Scientist: A tyrosine on one of the target's helices lies against both binder helices and the loop between them. The target is a DUF1572 domain-containing protein from Paenibacillaceae: MTSTLFTTYQSAVKTRLEEMKRTAEAAIGQLEDSALAWAPEPGSNSITVIVKHMSGNMISRWTEPFTTDGEKPDRNRDAEFIHEELDRAALLDRWEHGWSLFLGQIAALREEQLLTEITIKGRSVTVIEAIEKSLYHNAYHIGQIIYIAKQYRKDQWVSLS

The starting minibinder, with 78 residues, is: HDDDSAEAQVERMMRVQQAAMDIAMQNPDKDPDDDDDENGAGNLVAMAVMMLMHLALQNGGKITDDGVDQVMRALAAQ

A model of the two together, with the target as the first chain:
């Protein structure tokens, strides 16, 4: 790995993640507070659930990633998918907590760490693989947030692009 | 035409990531948090980025349009 190639990668990941974060926030920003708990179908996830799940995933993966398994034994993943009475401020605090951990690890990353192996669910992965998997996980769920927001707003939806 | 600026190289990396994500999203039924399959959609993005970086190392550490084209062709074969 050359120093220039590493900083290029670090910048690309940071930029992509920040764009995703802003896009999701713009979608959520079109919604009144009651819409955040709305689910399109019985058994479907609300934006509240998706935010809890994304935050739980990011906290689990990016808390002490070099010295602990990326699937923390104290993570209650099932609880992420259960409705919880959260006002907008509390929900967004969870959102920011997960993002600050992930973006913080990207910012603190050293060149020599990028190809080292860490453990997730008992399996070895390189740091770059873990980063790209977390990036995709966020993209996957942000797509869901946007879809739910568009379905709730219908004709009142304002395009984000 | 290859621009060697840091901004152009960042944009090339982001283009590859986006293309891989677009392909992975064509099969959206499984939460990537649950996907332990080494051939799953969650791994496609990592593989594309790692291929691009490997090609860059073979080319003086530079991410080029030719490197992007090679990765894009590999993604299209998926």
């Amino acid at each position: 790995m050359t120093s220039t190639l590493f900083t290029t990668y670090q910048s690309a990941v940071k930029t992509r993640l920040e764009e995703m974060k802003r896009t999701a926030e713009a979608a959520i920003g079109q919604l009144e507070d009651s819409a955040l708990a709305w689910a399109p179908e019985p058994g479907s996830n609300s934006i509240t659930v998706i935010v809890k799940h994304m935050s739980g995933n990011m906290i689990s993966r990016w808390t002490e990633p070099f010295t602990t398994d990326g699937e923390k034994p104290d993570r209650n993943r099932d609880a992420e998918f259960i409705h919880e009475e959260l006002d907008r401020a509390a929900l967004l605090d969870r959102w920011e907590h997960g993002w600050s951990l992930f973006l913080g690890q990207i910012a603190a990353l050293r060149e020599e760490q990028l190809l080292t192996e860490i453990t997730i669910k008992g399996r070895s992965v390189t740091v770059i693989e873990a980063i790209e998997k977390s990036l995709y996980h966020n993209a996957y769920h942000i797509g869901q947030i946007i879809y739910i927001a568009k379905q709730y707003r219908k004709d009142q939806w304002v395009s984000l692009s | 035409h290859d621009d060697d600026s840091a901004e152009a190289q960042v944009e090339r990396m982001m283009r590859v990531q986006q293309a891989a994500m677009d392909i992975a999203m064509q099969n959206p039924d499984k939460d990537p948090d649950d996907d332990d399959d080494e051939n799953g959609a969650g791994n496609l993005v990592a593989m594309a980025v790692m291929m691009l970086m490997h090609l860059a190392l073979q080319n003086g550490g530079k991410i080029t349009d030719d490197g992007v084209d090679q990765v894009m062709r590999a993604l299209a074969a998926q």

Colleague: That tyrosine is Y136. Every structure and every shift in binding here is computed, and none is confirmed by measurement. Each design is compared with the parent, the best one so far.

Scientist: Do the binder swaps V45H, M50Y and M53V reduce affinity for the target?

Colleague: Yes, the predicted drop is large. All three sit in helix 2. H45 keeps target E132 but loses Y136, Y50 moves from target I128 to L115, and the shorter V53 trades target M1, L5 and Y9 for I128. Disrupted hydrophobic packing is a plausible cause, though no swap is isolated.

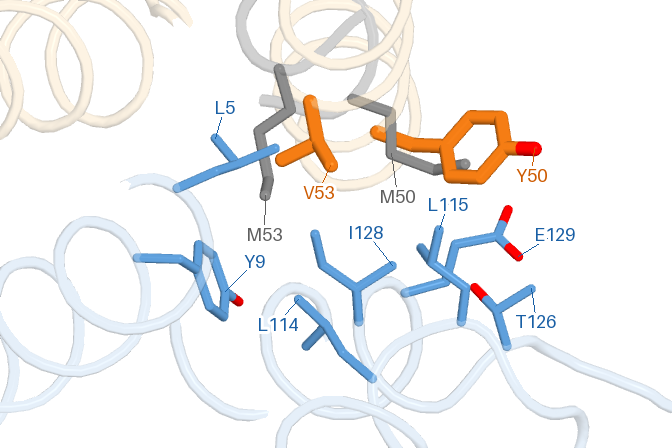
M53V and M50Y near target L5, Y9, L115 and I128, with old side chains gray, new ones orange and target residues blue. Only one of the repeated predictions is pictured each time, with dashes for its possible hydrogen bonds; some don't hold up in repeat predictions, and the text doesn't count them.

Scientist: Can K30F, N43G and I63V be regarded as beneficial?

Colleague: No, they're predicted to be strongly detrimental. In the loop, F30 gains packing against target Y136 and Y140, but G43 in helix 2 gives up a hydrogen bond to target K133. The smaller V63 hardly reaches target L5, where isoleucine rested, and the binder shifts position.

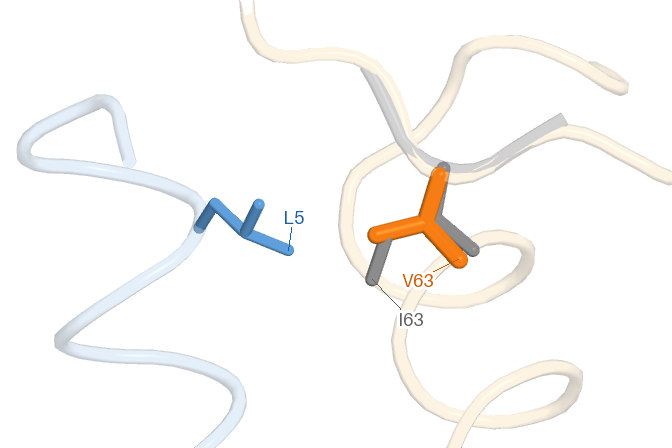
I63V beside target L5, with the old binder laid onto the new pose.

Scientist: Would E11R and M14Q, in helix 1, help or hurt?

Colleague: Help, by prediction, so this becomes the parent. Neither residue at binder position 11 makes a lasting contact. M14 lay against target A12, T15 and R16; Q14 leaves R16 but hydrogen-bonds to T15 and the backbone of A12. Its amide seems suited to this partly polar patch, though the charge reversal at 11 may contribute.

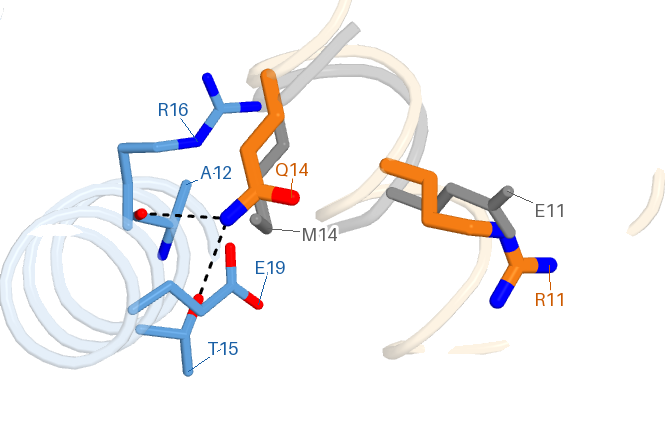
M14Q and E11R with target A12, T15, R16 and E19.

Scientist: Is the variant with D33Y and G42Y going to bind worse?

Colleague: Yes, far worse in the model. Loop residue D33 formed salt bridges with target R61, R75 and R77. Uncharged Y33 cannot, and settles near target F81 and H141 as the binder moves. Y42 in helix 2 adds contact with target K133 and Y136, but Q14's hydrogen bonds vanish. Losing an acid among arginines is probably costly.

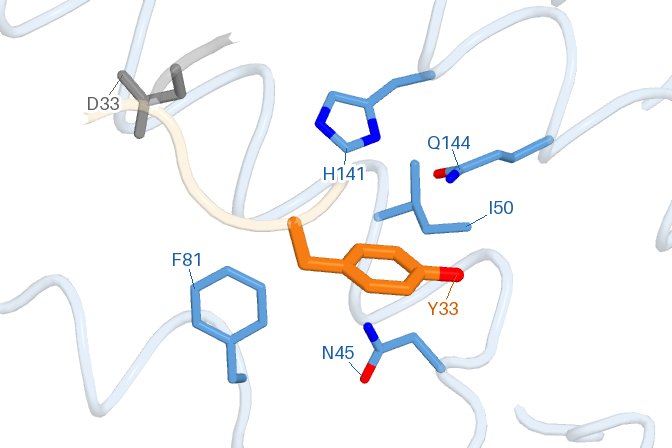
D33Y with target N45, F81, H141 and Q144, the old binder laid onto the new pose.

Scientist: Would P28E and I63T make the binder better?

Colleague: Probably not; predicted binding is much worse. Both are loop swaps. E28 loses proline's backbone hydrogen bond to target Y140, and binder A24 loses its own to Y136, perhaps because proline held the turn in shape. T63, like valine earlier, only grazes target L5.

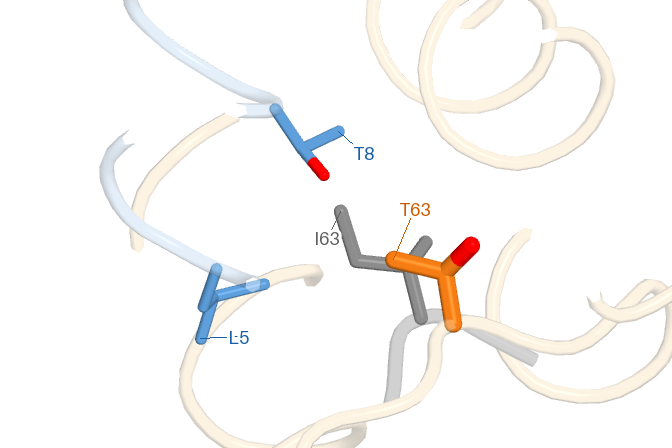
I63T near target L5 and T8.

Scientist: Verdict on Q14T, M21F, D36E and M50A?

Colleague: Detrimental, the prediction says. In helix 1, the shorter T14 drops the hydrogen bonds to target A12 and T15, while F21 keeps Y136 and trades L135 for R16 and A139. In helix 2, E36 loses the salt bridge to target K121, and A50 touches E129 instead of I128. The lost polar bonds may outweigh the ring's new contacts.

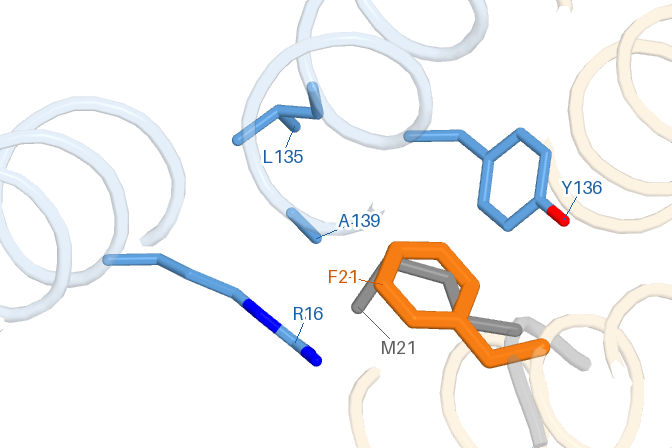
M21F among target R16, L135, Y136 and A139.

Scientist: Do D29N and G42R reduce affinity?

Colleague: No, predicted affinity stays about the same, and we keep the parent. Loop position 29 only brushes target Y140 with either residue. G42 was marginally near target K133 and Y136, and R42 finds no stable partner. Binder N43 loses its hydrogen bond to K133 without apparent cost.

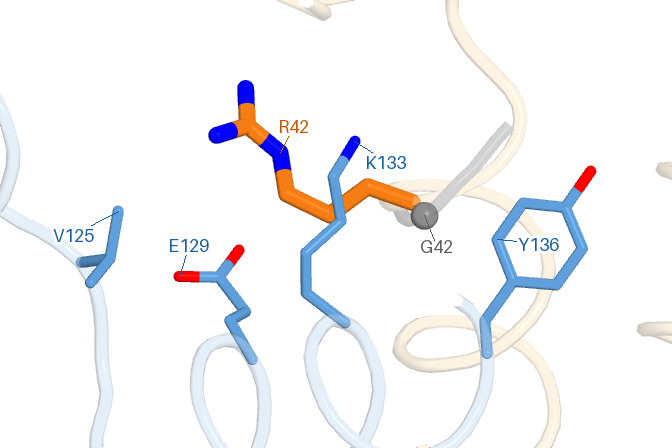
G42R near target V125, E129, K133 and Y136.

Scientist: Can A24P, D31N and D34N be regarded as beneficial?

Colleague: No, they're computed to be very detrimental. Proline, a helix breaker, loses A24's hold on target Y136 in helix 1. In the loop, D31 hydrogen-bonded to target H53, H137 and H141, and both aspartates paired with R77. The neutral asparagines lose these bonds, and the binder shifts. Either backbone distortion or lost charge could explain it.

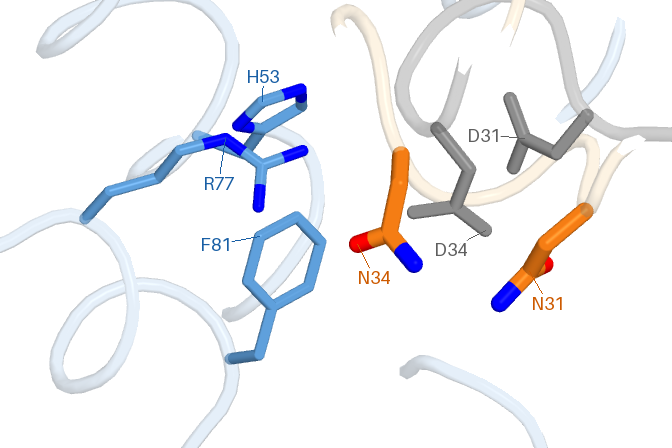
D31N and D34N with target H53, R77 and F81, the old binder laid onto the new pose.

Scientist: Would V10E, Q17M, E38D and M50A help or hurt?

Colleague: Neither, really, by prediction, so the parent stays. In helix 1, E10 gains hydrogen bonds to target S11 and T15 while Q14 loses its own, and M17 exchanges a bond to target E132 for packing against A12, V13 and R16. In helix 2, previously unengaged position 38 pairs with target R123, though near the like-charged E129, and A50 lets go of I128. Gains and losses may cancel.

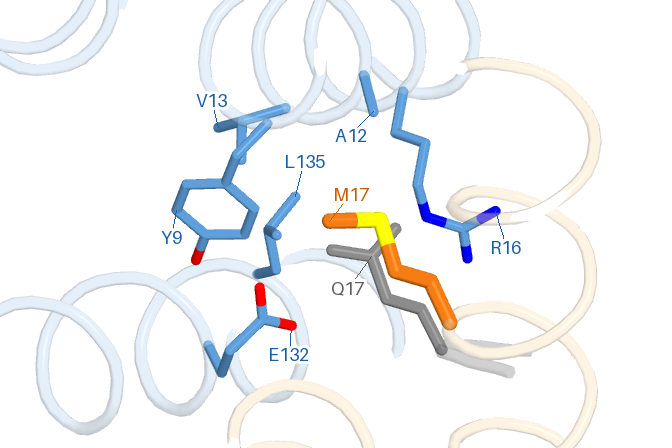
Q17M with target A12, V13, R16 and E132.

Scientist: Is the variant with A24M, K30A, N43R and V45M going to bind worse?

Colleague: No, better in the model, making it the new parent. M24 keeps alanine's contacts with target Y136, M45 reaches that ring as well as E132, and A30 gains a backbone hydrogen bond to it. Flexible, nonpolar methionines probably suit the aromatic surface. That apparently outweighs R43 losing the bond to target K133, binder P28 losing Y140, and binder D31 losing H53 and R77.

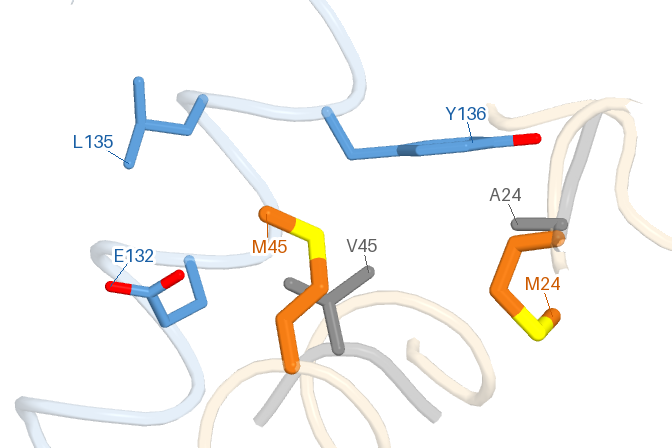
V45M and A24M around target E132, L135 and Y136.

Scientist: Would D36Y, N39W and G42K, all in helix 2, make the binder better?

Colleague: Probably not; it's predicted to be far worse. All three positions had only fleeting contacts. Y36 now makes a backbone hydrogen bond to target R123, W39 finds no partner, and K42 lies against target K133, where like charges may repel. Binder D31 regains H53 and R77, but Q14 loses T15 and A41 loses Y136. The contacts don't fully explain so large a drop.

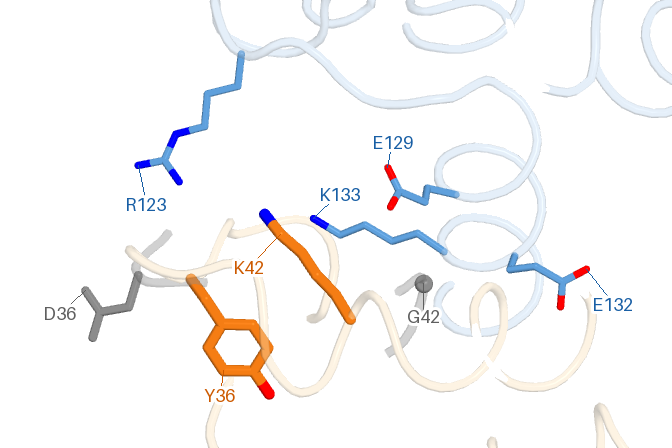
D36Y and G42K near target R123, E129, E132 and K133.

Scientist: Verdict on Q9H, P32E, M45F and A56M?

Colleague: Strongly detrimental as predicted, with no reliable placement of the binder, so the new contacts are unknown. In the parent, binder Q9 skims target T8, P32 nestles against Y136, H137 and Y140, M45 meets E132 and Y136, and A56 meets L5. Adding charge or bulk at those packed spots might spoil the fit.

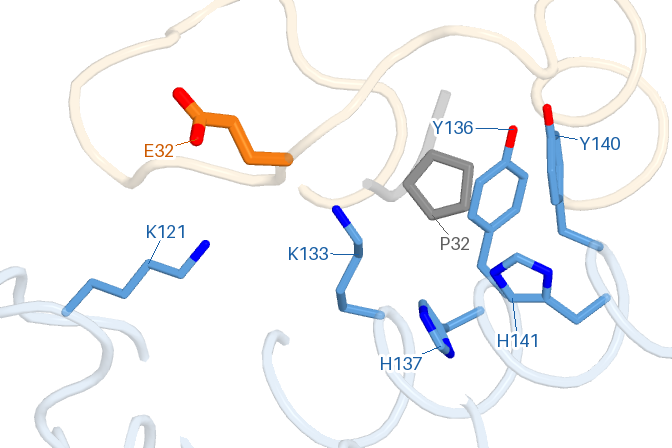
P32E near target Y136, H137 and Y140, the variant laid onto the earlier design's pose.

Scientist: Do M13L, D35W and D37H reduce affinity?

Colleague: No, they raise predicted affinity, and this becomes the parent. L13 in helix 1 keeps methionine's contacts with target T8, Y9 and A12. In helix 2, W35 replaces a salt bridge to target K121 with broad packing over I120, K121, R123, V125 and K133; lysine and arginine have long nonpolar stems that can cradle a ring. H37 hydrogen-bonds to target Y136, where aspartate only brushed K133, and binder E38 now pairs with K133. The credit can't be divided.

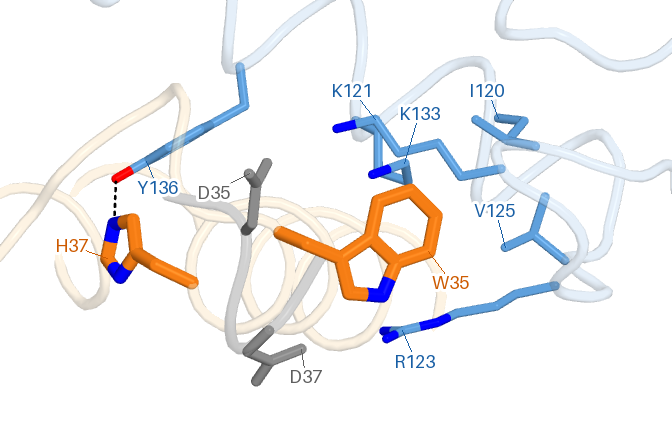
D35W and D37H with target I120, K121, R123, V125, K133 and Y136.

Scientist: Can Q17R, Q18Y, M24F and A46L be regarded as beneficial?

Colleague: No, they're expected to be highly detrimental. In helix 1, R17 turns the hydrogen bond with target E132 into a salt bridge, but Y18 loses the bond to target R16, and F24 loses the backbone bond to Y136 while reaching Y140. L46 in helix 2 meets target I128 and E129, as alanine did. Binder V10 and L13 leave target T8, suggesting the added bulk unseats helix 1.

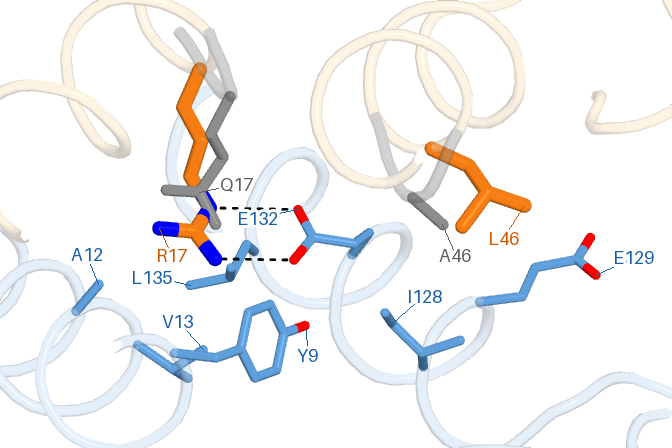
Q17R and A46L near target I128, E129, E132 and L135.

Scientist: Would L13Y, M25S, E38V and V49P help or hurt?

Colleague: Hurt badly, by prediction, and no trustworthy bound arrangement emerges. Binder L13 and V49 both rested on target Y9, M25 on Y136, A139 and Y140, and E38 paired with K133. Serine offers less packing, valine has no charge, tyrosine may crowd, and proline probably kinks helix 2.

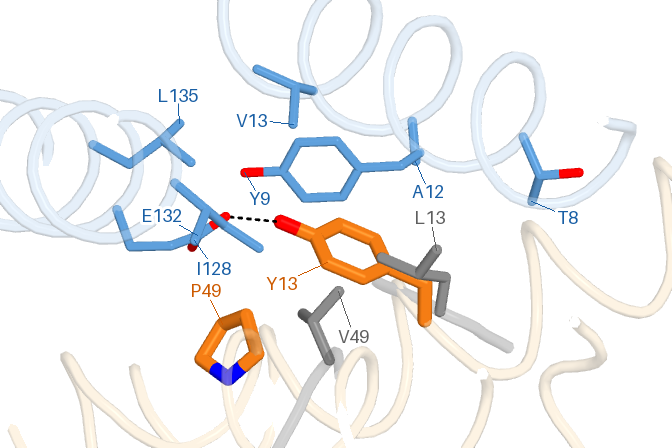
L13Y and V49P near target T8, Y9, A12 and I128.

Scientist: Is the variant with A30E, E38D, G42Y and I63H going to bind worse?

Colleague: Yes, far worse in the model, again without a dependable placement. Binder A30 sat against target Y140, E38 reached K133 and H137, G42 lay near E129, E132 and K133, and I63 covered L5. A shorter acid might miss K133, and the larger or more polar replacements may fit poorly, but that is conjecture.

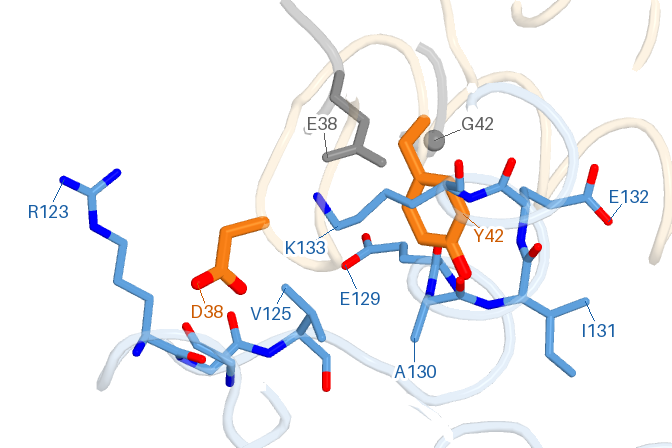
G42Y and E38D near target R123, E129, E132 and K133, the variant laid onto the earlier design's pose.

Scientist: Which design is best overall?

Colleague: The one carrying E11R, M14Q, A24M, K30A, N43R, V45M, M13L, D35W and D37H. It has a confidently modelled interface and is predicted to bind far better than the start: HDDDSAEAQVRRLQRVQQAAMDIMMQNPDADPDDWDHENGAGRLMAMAVMMLMHLALQNGGKITDDGVDQVMRALAAQ

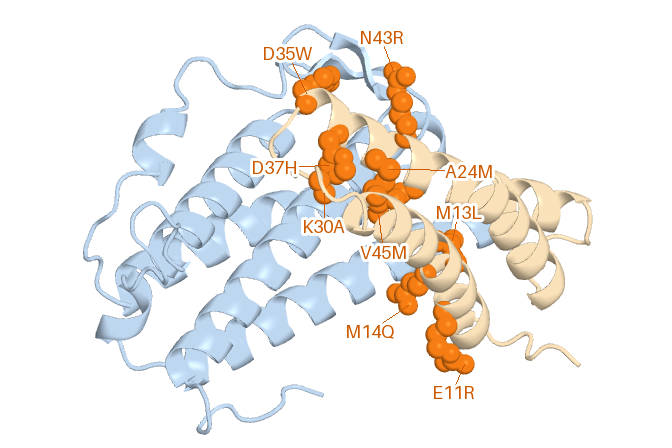
The whole final complex, target pale blue and binder pale orange, with side chains that differ from the start as orange spheres.

Scientist: So what does this target want from a binder?

Colleague: The predictions favor surrounding target Y136 and Y140 with binder methionines at 21, 24, 25 and 45, compact A30 and P32, and hydrogen-bonding H37. They favor tryptophan at binder 35 on the target's I120 to V125 stretch, an acid at 33 for target R77 and the nearby histidines, and glutamate at 38 for K133. Helix 1 does well with glutamines at 14, 17 and 18 for target T15, E132 and R16. Target L5 and Y9 suit nonpolar partners such as binder L13, V49, M53 and I63.

The swaps came in groups, so single preferences remain inferences. Still, the predictions argue against prolines in the helices, neutralizing the loop's contacting acids, shrinking or polarizing I63, and adding bulk at tight spots such as binder 46 and 56.